The target is putative translation initiation factor 1 (eIF-1/SUI1) from Pseudomonadota.

Target sequence: MCKQAAAPSGDGVARVRRETKGRKGKGVTTIAGLALEPLALAQLGKALKAQCGSGGTVKDGVIEIQGDHVEKVMTHLKQQGFSVKKSGG

Starting antibody Fv, numbered sequentially along each chain: VH: QVQLVESGGGVVRPGRSLRLSCAASGFTFSDANMNWVRQAPGKGLEWVAYINNDGDLKYYRDSVKGRFTISRDDSKNTLYLQMNSLRTEDTAVYYCARLEGIGVTSSSSSDENYVWGLGTTVTVSS VL: DIVMTQSPLSLSVTPGEPASISCRSSQSLLNLYGENPVDWYLQKPGHSPQLLIYLASNRASGVPDRFSGSGSGTEYTLKISRVEAEDVGVYYCMQRVQKPYTFGQGTKLEIK

Structure prediction before any mutation:
Amino acid sequence: MCKQAAAPSGDGVARVRRETKGRKGKGVTTIAGLALEPLALAQLGKALKAQCGSGGTVKDGVIEIQGDHVEKVMTHLKQQGFSVKKSGG
Amino acid sequence: QVQLVESGGGVVRPGRSLRLSCAASGFTFSDANMNWVRQAPGKGLEWVAYINNDGDLKYYRDSVKGRFTISRDDSKNTLYLQMNSLRTEDTAVYYCARLEGIGVTSSSSSDENYVWGLGTTVTVSS
Amino acid sequence: DIVMTQSPLSLSVTPGEPASISCRSSQSLLNLYGENPVDWYLQKPGHSPQLLIYLASNRASGVPDRFSGSGSGTEYTLKISRVEAEDVGVYYCMQRVQKPYTFGQGTKLEIK
């Protein structure tokens, strides 16, 4: 019985991580755990892409921003009232 | 099960210092943005200070800036308020509180994350 | 700073009758996500504040359904459809859109 269709995933604590792809490039900055509805997640993703001046995607409850923007993303999310944790490195 | 317990209140003369502590239990303290709220005798509620969950973002009401310092020790599940240069107008019951749920929308928030302690009394008098 | 202005500041109500408390903010409280981060608290005599309503209209667990919240932008209302003796205390609205967080002055509710 599926009662969670369209329900947001995560516990609401924003987890920000830099993910590198092996030895190449700057990788991406990912934000997970947000527990936002898809529209709100897309709006946040758009705001973060604009603030970072970078491309990115929103997929499966996760926002990806191209490049290393961990500190800028964390600052933005804290100002929005999220509980925020840095993970990975 | 979820609990906040304040301590460290007392009676002091103007110009002295006190340190309040708030012991948290029943939730993941390192996830929580934390606040101090005070209430002078017979008066309303007044927000005093905020610290975010990872401890690097702090805000204060103007009347306490430069005198009060909020801090946290996540290894002890404890919130602190260092109160220096106390004034008679700082006399109040001081509450430790979570004033916001995790998440920023109603679909991601839980009311169980709104928690107040019982308060600790600070009296500043000559 | 965002000023929260409650009215009335005092209310005397016959049991079983409705009550309504309003809270006006000095600027819109609507956030980026379409929510209004205004919470309502009841402080019963001798107790810590307890949450009644969060995000303007969501009733907290354990709060009787005679309590309801509404509003958006700059105007917010707490309604009690039938006041009971246990509802005595001081009611506060609070905004948490921006620091400093600010409370209304409080509305003292008494039984007539």
């Amino acid at each position: 019985m599926c009662k969670q269709a369209a329900a947001p995933s995560g516990d609401g604590v924003a987890r920000v991580r830099r993910e590198t792809k092996g030895r190449k490039g700057k990788g991406v900055t990912t934000i997970a755990g947000l527990a936002l509805e898809p529209l709100a997640l897309a709006q946040l993703g758009k705001a973060l892409k604009a603030q970072c001046g970078s491309g990115g995607t929103v997929k499966d409850g996760v926002i990806e921003i191209q490049g290393d923007h961990v500190e800028k993303v964390m600052t933005h999310l804290k100002q929005q009232g999220f509980s925020v944790k840095k993970s990975g490195g | 099960q979820v609990q906040l317990v304040e301590s460290g209140g007392g009676v002091v003369r103007p110009g002295r210092s006190l340190r309040l502590s708030c012991a948290a239990s029943g939730f993941t303290f390192s996830d929580a943005n934390m606040n101090w709220v005070r209430q002078a005798p017979g008066k309303g509620l007044e927000w005093v200070a905020y610290i975010n969950n990872d401890g690097d973002l702090k805000y204060y009401r103007d009347s306490v800036k430069g005198r009060f310092t909020i801090s946290r020790d996540d290894s002890k599940n404890t919130l602190y308020l260092q109160m220096n240069s106390l004034r008679t107008e700082d006399t109040a019951v001081y509450y430790c509180a979570r004033l916001e749920g995790i998440g920023v929308t109603s679909s991601s928030s839980s009311d169980e994350n709104y928690v107040w302690g019982l308060g600790t009394t600070v009296t500043v008098s000559s | 700073d965002i000023v929260m202005t409650q009215s009335p500041l005092s209310l005397s109500v016959t049991p079983g009758e409705p009550a309504s408390i309003s809270c006006r903010s000095s600027q819109s409280l609507l956030n980026l996500y379409g929510e209004n981060p205004v919470d309502w608290y009841l402080q019963k005599p001798g107790h810590s504040p307890q949450l009644l309503i969060y995000l303007a209209s969501n009733r907290a667990s354990g709060v009787p359904d005679r309590f309801s919240g509404s509003g958006s932008g700059t105007e917010y209302t707490l309604k009690i459809s039938r006041v009971e003796a246990e509802d005595v205390g001081v009611y506060y609205c609070m905004q948490r859109v921006q620091k400093p967080y600010t409370f209304g002055q409080g509305t003292k509710l008494e039984i007539k």

All structures and binding effects here are computed, not measured.

## Heavy-chain S108A

Problem: What happens when S108, in heavy-chain CDR-H3, gives up its hydroxyl to become alanine?

Solution: S108A is predicted to strengthen binding and becomes the running best. The starting design has no reliably modelled complex, and A108 makes no consistent contact with the target, so contacts cannot explain the gain.

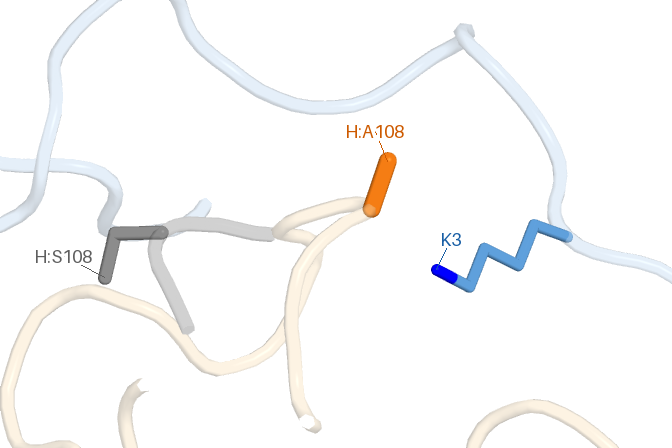
Heavy-chain S108A with target K3, the old binder laid onto the new pose (old side chain gray, new orange, target blue). Throughout, dashed lines are the polar contacts of just the one model drawn; some don't hold up in repeat predictions, and the text doesn't count them.

## Heavy-chain D56W

Problem: How does tryptophan fare in place of heavy-chain D56, in CDR-H2?

Solution: The replacement is predicted to weaken binding greatly and is dropped. D56 forms a salt bridge with target K78, whereas the variant cannot be placed on the target with confidence. A bulky, neutral ring is probably a poor substitute for that charge pairing.

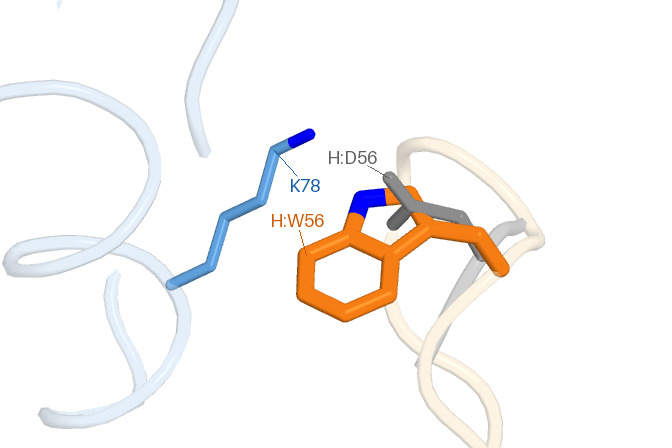
Heavy-chain D56W with target K78, the variant laid onto the earlier pose.

## Heavy-chain N52Y

Problem: What does tyrosine do at heavy-chain N52, in the same loop?

Solution: Predicted binding weakens sharply, so N52 stays. The asparagine only grazes target K78, and with tyrosine no dependable pose emerges. The position may lack room for a ring.

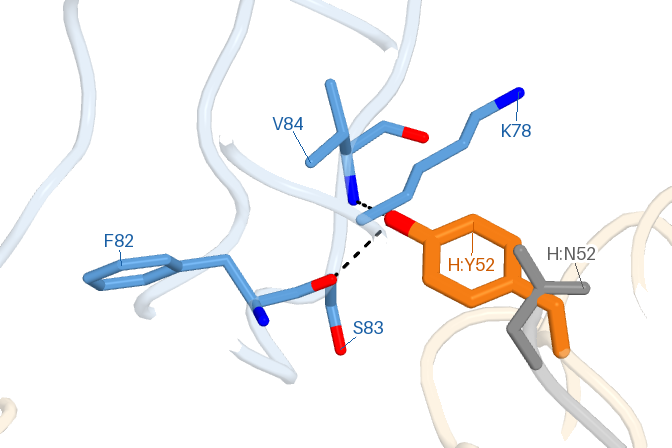
Heavy-chain N52Y with target K78, F82, S83 and V84.

## Heavy-chain I102Q + light-chain G34K

Problem: What follows from pairing heavy-chain I102Q in CDR-H3 with light-chain G34K in CDR-L1?

Solution: Predicted binding is about the same, and neither replacement is kept. Heavy-chain I102 rests against target G81, while glutamine reaches both G81 and F82. Light-chain G34 has no persistent contact, and lysine merely brushes target Q43. These additions may be too small to matter, or the replacements may offset each other.

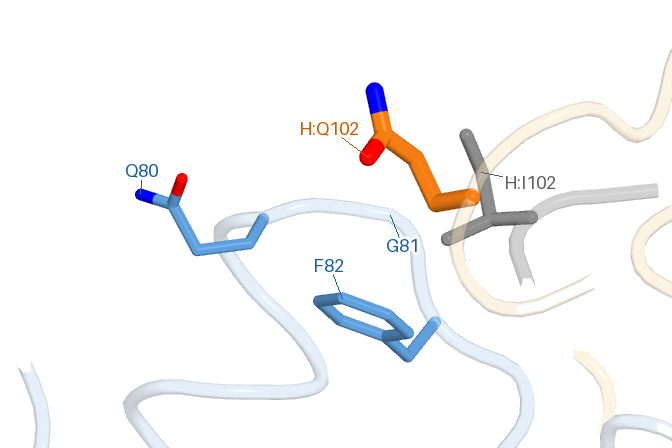
Heavy-chain I102Q with target Q80, G81 and F82.

## Light-chain R59F

Problem: Suppose light-chain R59, in CDR-L2, trades its charge for a phenyl ring. What changes?

Solution: R59F leaves predicted binding essentially unchanged and is set aside. Neither side chain engages the target steadily, which probably explains the indifference.

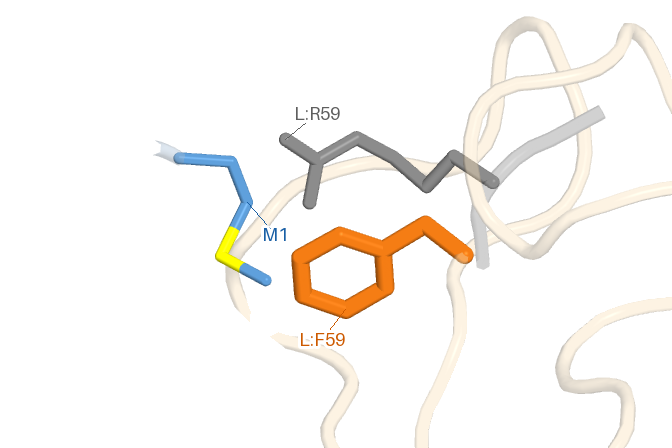
Light-chain R59F with target M1.

## Heavy-chain E100N

Problem: What is the effect of a shorter, neutral asparagine at heavy-chain E100, in CDR-H3?

Solution: This variant is predicted to strengthen binding, and E100N joins S108A in the running best. Glutamate just skims target G81, and asparagine has no stable contact in this model. Removing a charge that lacks a partner may help, though the contacts do not establish that.

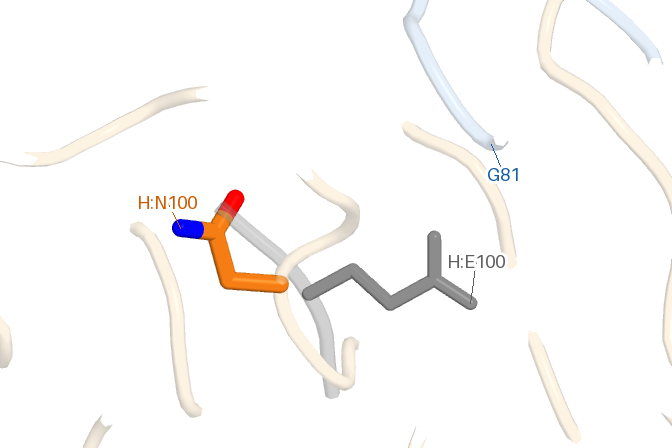
Heavy-chain E100N with target G81.

## Heavy-chain L57D+S106Y

Problem: How does the heavy chain respond to L57D in CDR-H2 together with S106Y in CDR-H3?

Solution: The pair is predicted to weaken binding and is discarded. Unlike serine, Y106 lies against target P8, A35, L36 and E37. D57 meets target K78 as leucine does, but heavy-chain D54 loses its packing there. Another acid beside D54 and D56 may unsettle the loop, although neither replacement is tested alone. Evidently a wider footprint need not mean a better design.

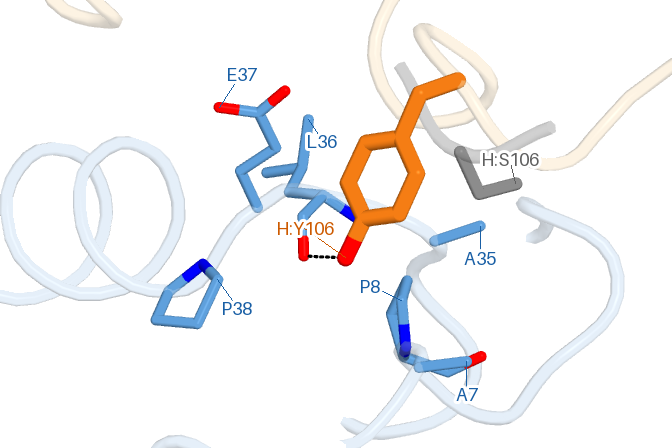
Heavy-chain S106Y with target P8, A35, L36 and E37.

## Heavy-chain S30Y

Problem: What if heavy-chain S30, in CDR-H1, becomes tyrosine?

Solution: Binding is predicted to weaken, so serine remains. S30 hydrogen-bonds to target K85, while tyrosine only leans against that lysine. Both carry a hydroxyl, but tyrosine's presumably sits too far out to keep the bond.

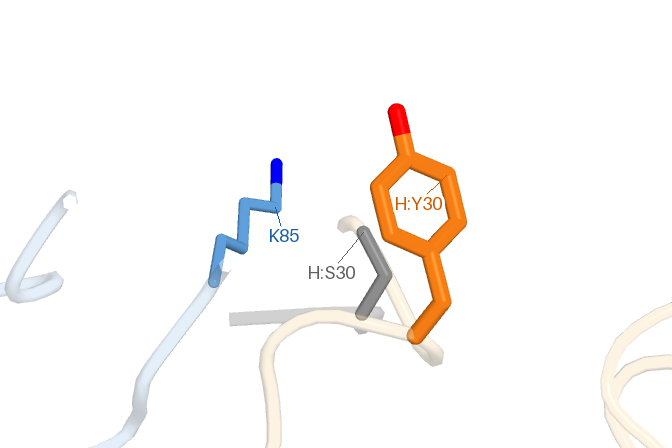
Heavy-chain S30Y with target K85.

## Heavy-chain I102T + light-chain Y33H

Problem: Where do two smaller side chains lead, heavy-chain I102T in CDR-H3 and light-chain Y33H in CDR-L1?

Solution: Together they are predicted to weaken binding, and neither is retained. Light-chain H33 preserves tyrosine's packing with target A40, L44 and F82 but loses its hydrogen bond to Q80. Heavy-chain position 102 shifts from target Q80 and F82 to G81 and F82, and heavy-chain T105 picks up target L36. The lost bond is a plausible cause, but the two effects cannot be separated.

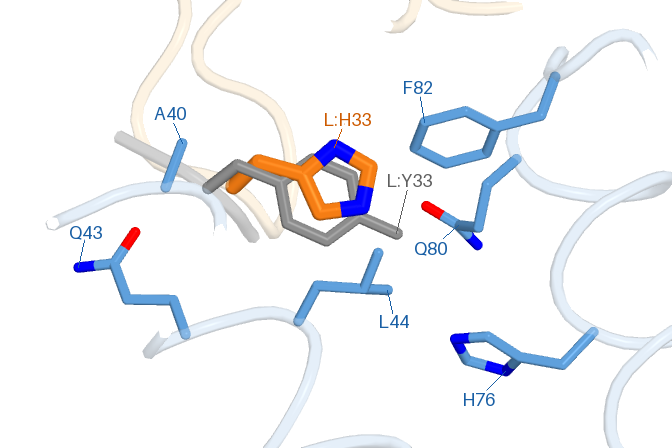
Light-chain Y33H with target A40, L44, Q80 and F82.

## Heavy-chain V104L

Problem: What comes of lengthening heavy-chain V104, in CDR-H3, to leucine?

Solution: Predicted binding holds level, and valine stays. Leucine settles against target A35, where valine makes only glancing contact with G12 and A35. Closer packing on this loop apparently adds little.

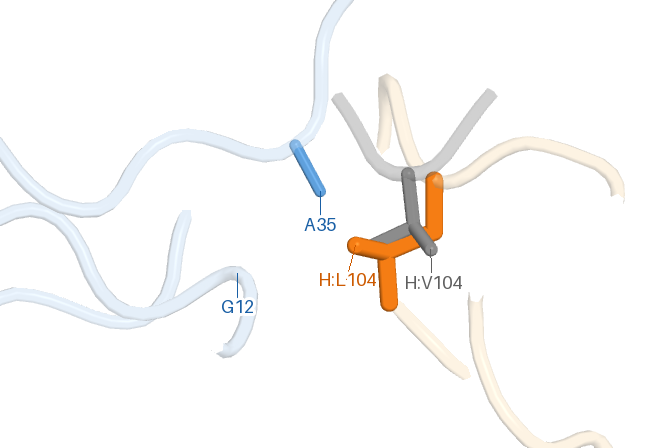
Heavy-chain V104L with target G12 and A35.

## Heavy-chain D31Q

Problem: How does glutamine compare with aspartate at heavy-chain position 31, in CDR-H1?

Solution: D31Q is predicted to weaken binding and is not adopted. Both residues contact target V13 and hydrogen-bond through their backbone to S83. Glutamine removes a negative charge near target D11, but the salt bridge to K85 disappears, as does the bond from heavy-chain S30 to that lysine. Releasing K85 seems to cost more than easing the repulsion gains.

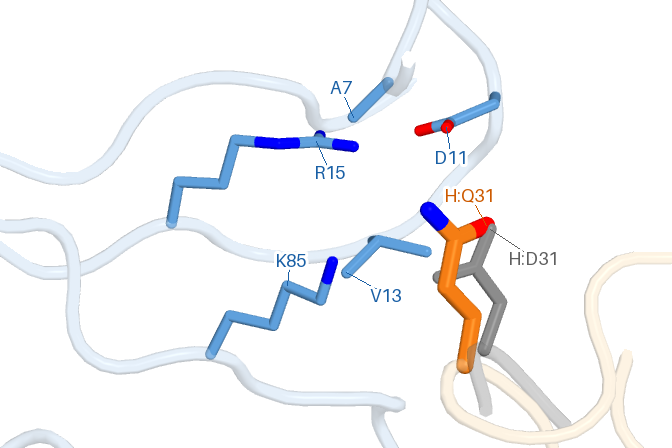
Heavy-chain D31Q with target D11, V13 and K85.

## Heavy-chain I102Y

Problem: What does an aromatic tyrosine do in place of heavy-chain I102, in CDR-H3?

Solution: No real change in binding is predicted, so isoleucine remains. Contact moves from target Q80 and F82 to G81 and F82, suggesting that quite different shapes can cover F82 about equally well.

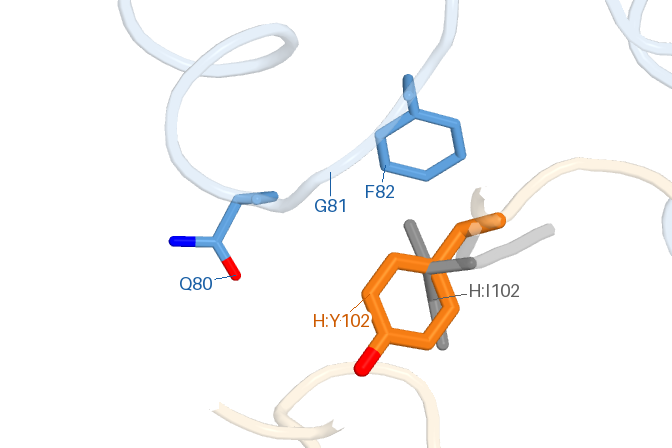
Heavy-chain I102Y with target Q80, G81 and F82.

## Heavy-chain D31N + light-chain E35L

Problem: What happens when heavy-chain D31N in CDR-H1 accompanies light-chain E35L in CDR-L1?

Solution: The combination is predicted to strengthen binding greatly, and both replacements enter the running best. Heavy-chain N31 keeps the contacts with target V13 and S83, sheds the charge near D11, and exchanges the K85 salt bridge for a hydrogen bond. Unlike the longer glutamine, it appears to relieve repulsion while still holding the lysine.

Light-chain E35 scarcely reaches target L36, whereas leucine sits against A40, a suitably nonpolar partner. Light-chain Y33 leaves A40 and gains a hydrogen bond to target H76, and heavy-chain V104 closes onto target A35. Either replacement, or both, could account for the gain.

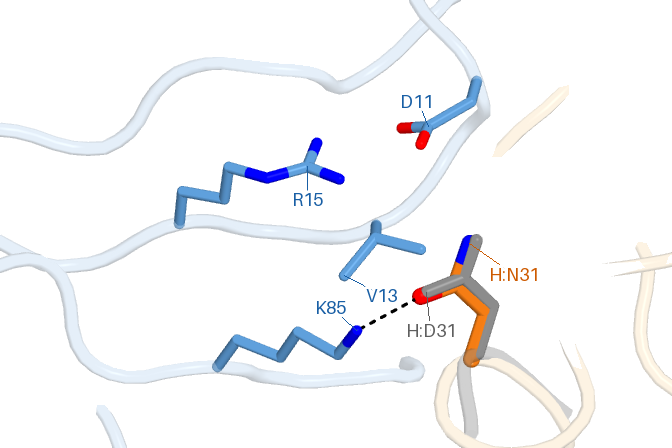
Heavy-chain D31N with target D11, V13, R15 and K85.

## Heavy-chain N100L

Problem: How does leucine serve in place of heavy-chain N100, in CDR-H3?

Solution: The variant is predicted to bind about as well, and asparagine is retained. In the running best, N100 now hydrogen-bonds to target S83. Leucine has no lasting contact, and heavy-chain V104 loses its packing with target A35. Both interactions seem dispensable, fitting the idea that what counts here is being rid of glutamate's charge.

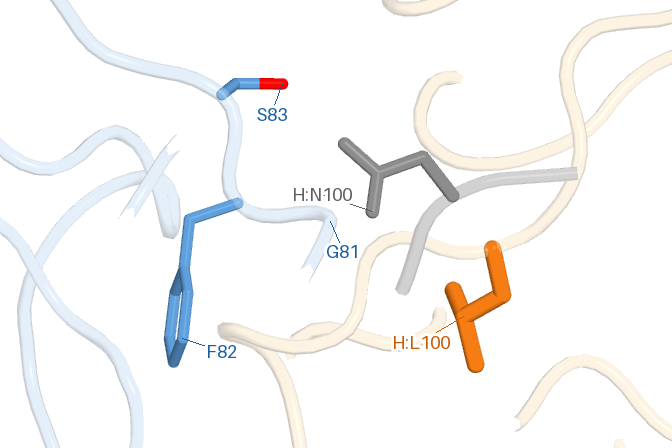
Heavy-chain N100L with target G81, F82 and S83.

## Heavy-chain D54E

Problem: What results from extending heavy-chain D54, in CDR-H2, to glutamate?

Solution: Predicted binding hardly moves, and the running best stands. Glutamate loses aspartate's packing against target K78 but keeps the salt bridge, so charge probably matters more than exact fit.

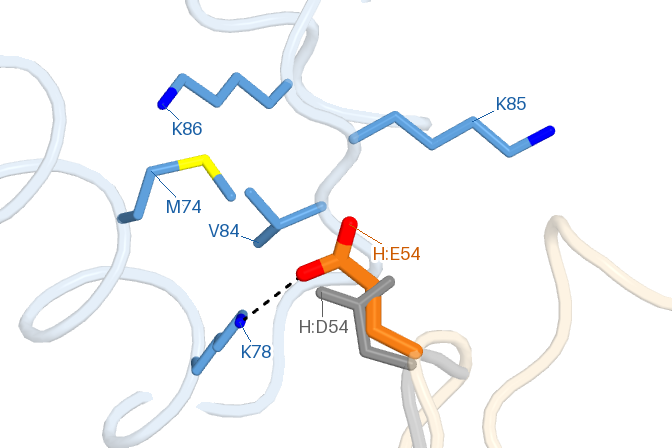
Heavy-chain D54E with target M74, K78, V84 and K85.

## What the target wants

The overall best carries heavy-chain D31N+E100N+S108A and light-chain E35L. Its interface is confidently modelled, and it is predicted to bind far more strongly than the starting design.

Final sequence: VH: QVQLVESGGGVVRPGRSLRLSCAASGFTFSNANMNWVRQAPGKGLEWVAYINNDGDLKYYRDSVKGRFTISRDDSKNTLYLQMNSLRTEDTAVYYCARLNGIGVTSSASSDENYVWGLGTTVTVSS VL: DIVMTQSPLSLSVTPGEPASISCRSSQSLLNLYGLNPVDWYLQKPGHSPQLLIYLASNRASGVPDRFSGSGSGTEYTLKISRVEAEDVGVYYCMQRVQKPYTFGQGTKLEIK

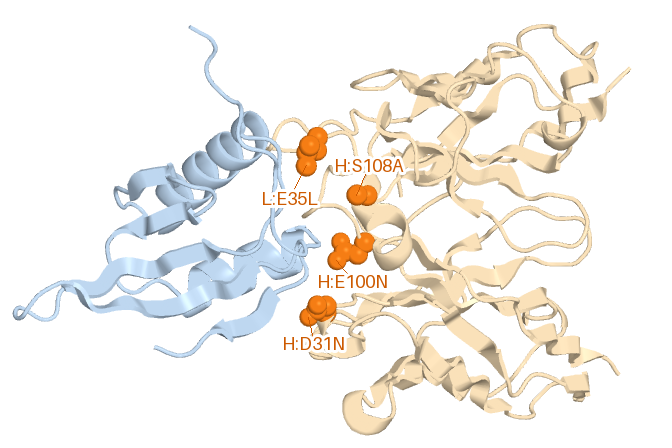
The final complex, with the target pale blue, the binder pale orange and the changed side chains as orange spheres.

The predictions favor compact polar partners for the target's lysines. K78 pairs with acids at heavy-chain 54 and 56, with L57 alongside. K85 takes hydrogen bonds from heavy-chain S30 and N31, whose neutral amide also suits nearby target D11. Heavy-chain N33, N53, G103 and T105 bond to the target's backbone, though no variant tests them.

On the light chain, the predictions favor tyrosine at 33, which combines packing around target L44 and F82 with a hydrogen bond, and leucine at 35, against target A40. Both preferences rest on paired replacements. In heavy-chain CDR-H3, they favor an uncharged residue at 100 and alanine at 108, while 102 and 104 tolerate some variation.

They disfavor large aromatics at heavy-chain 30, 52 and 56, and replacements that let go of target K85, even when these remove a repulsion.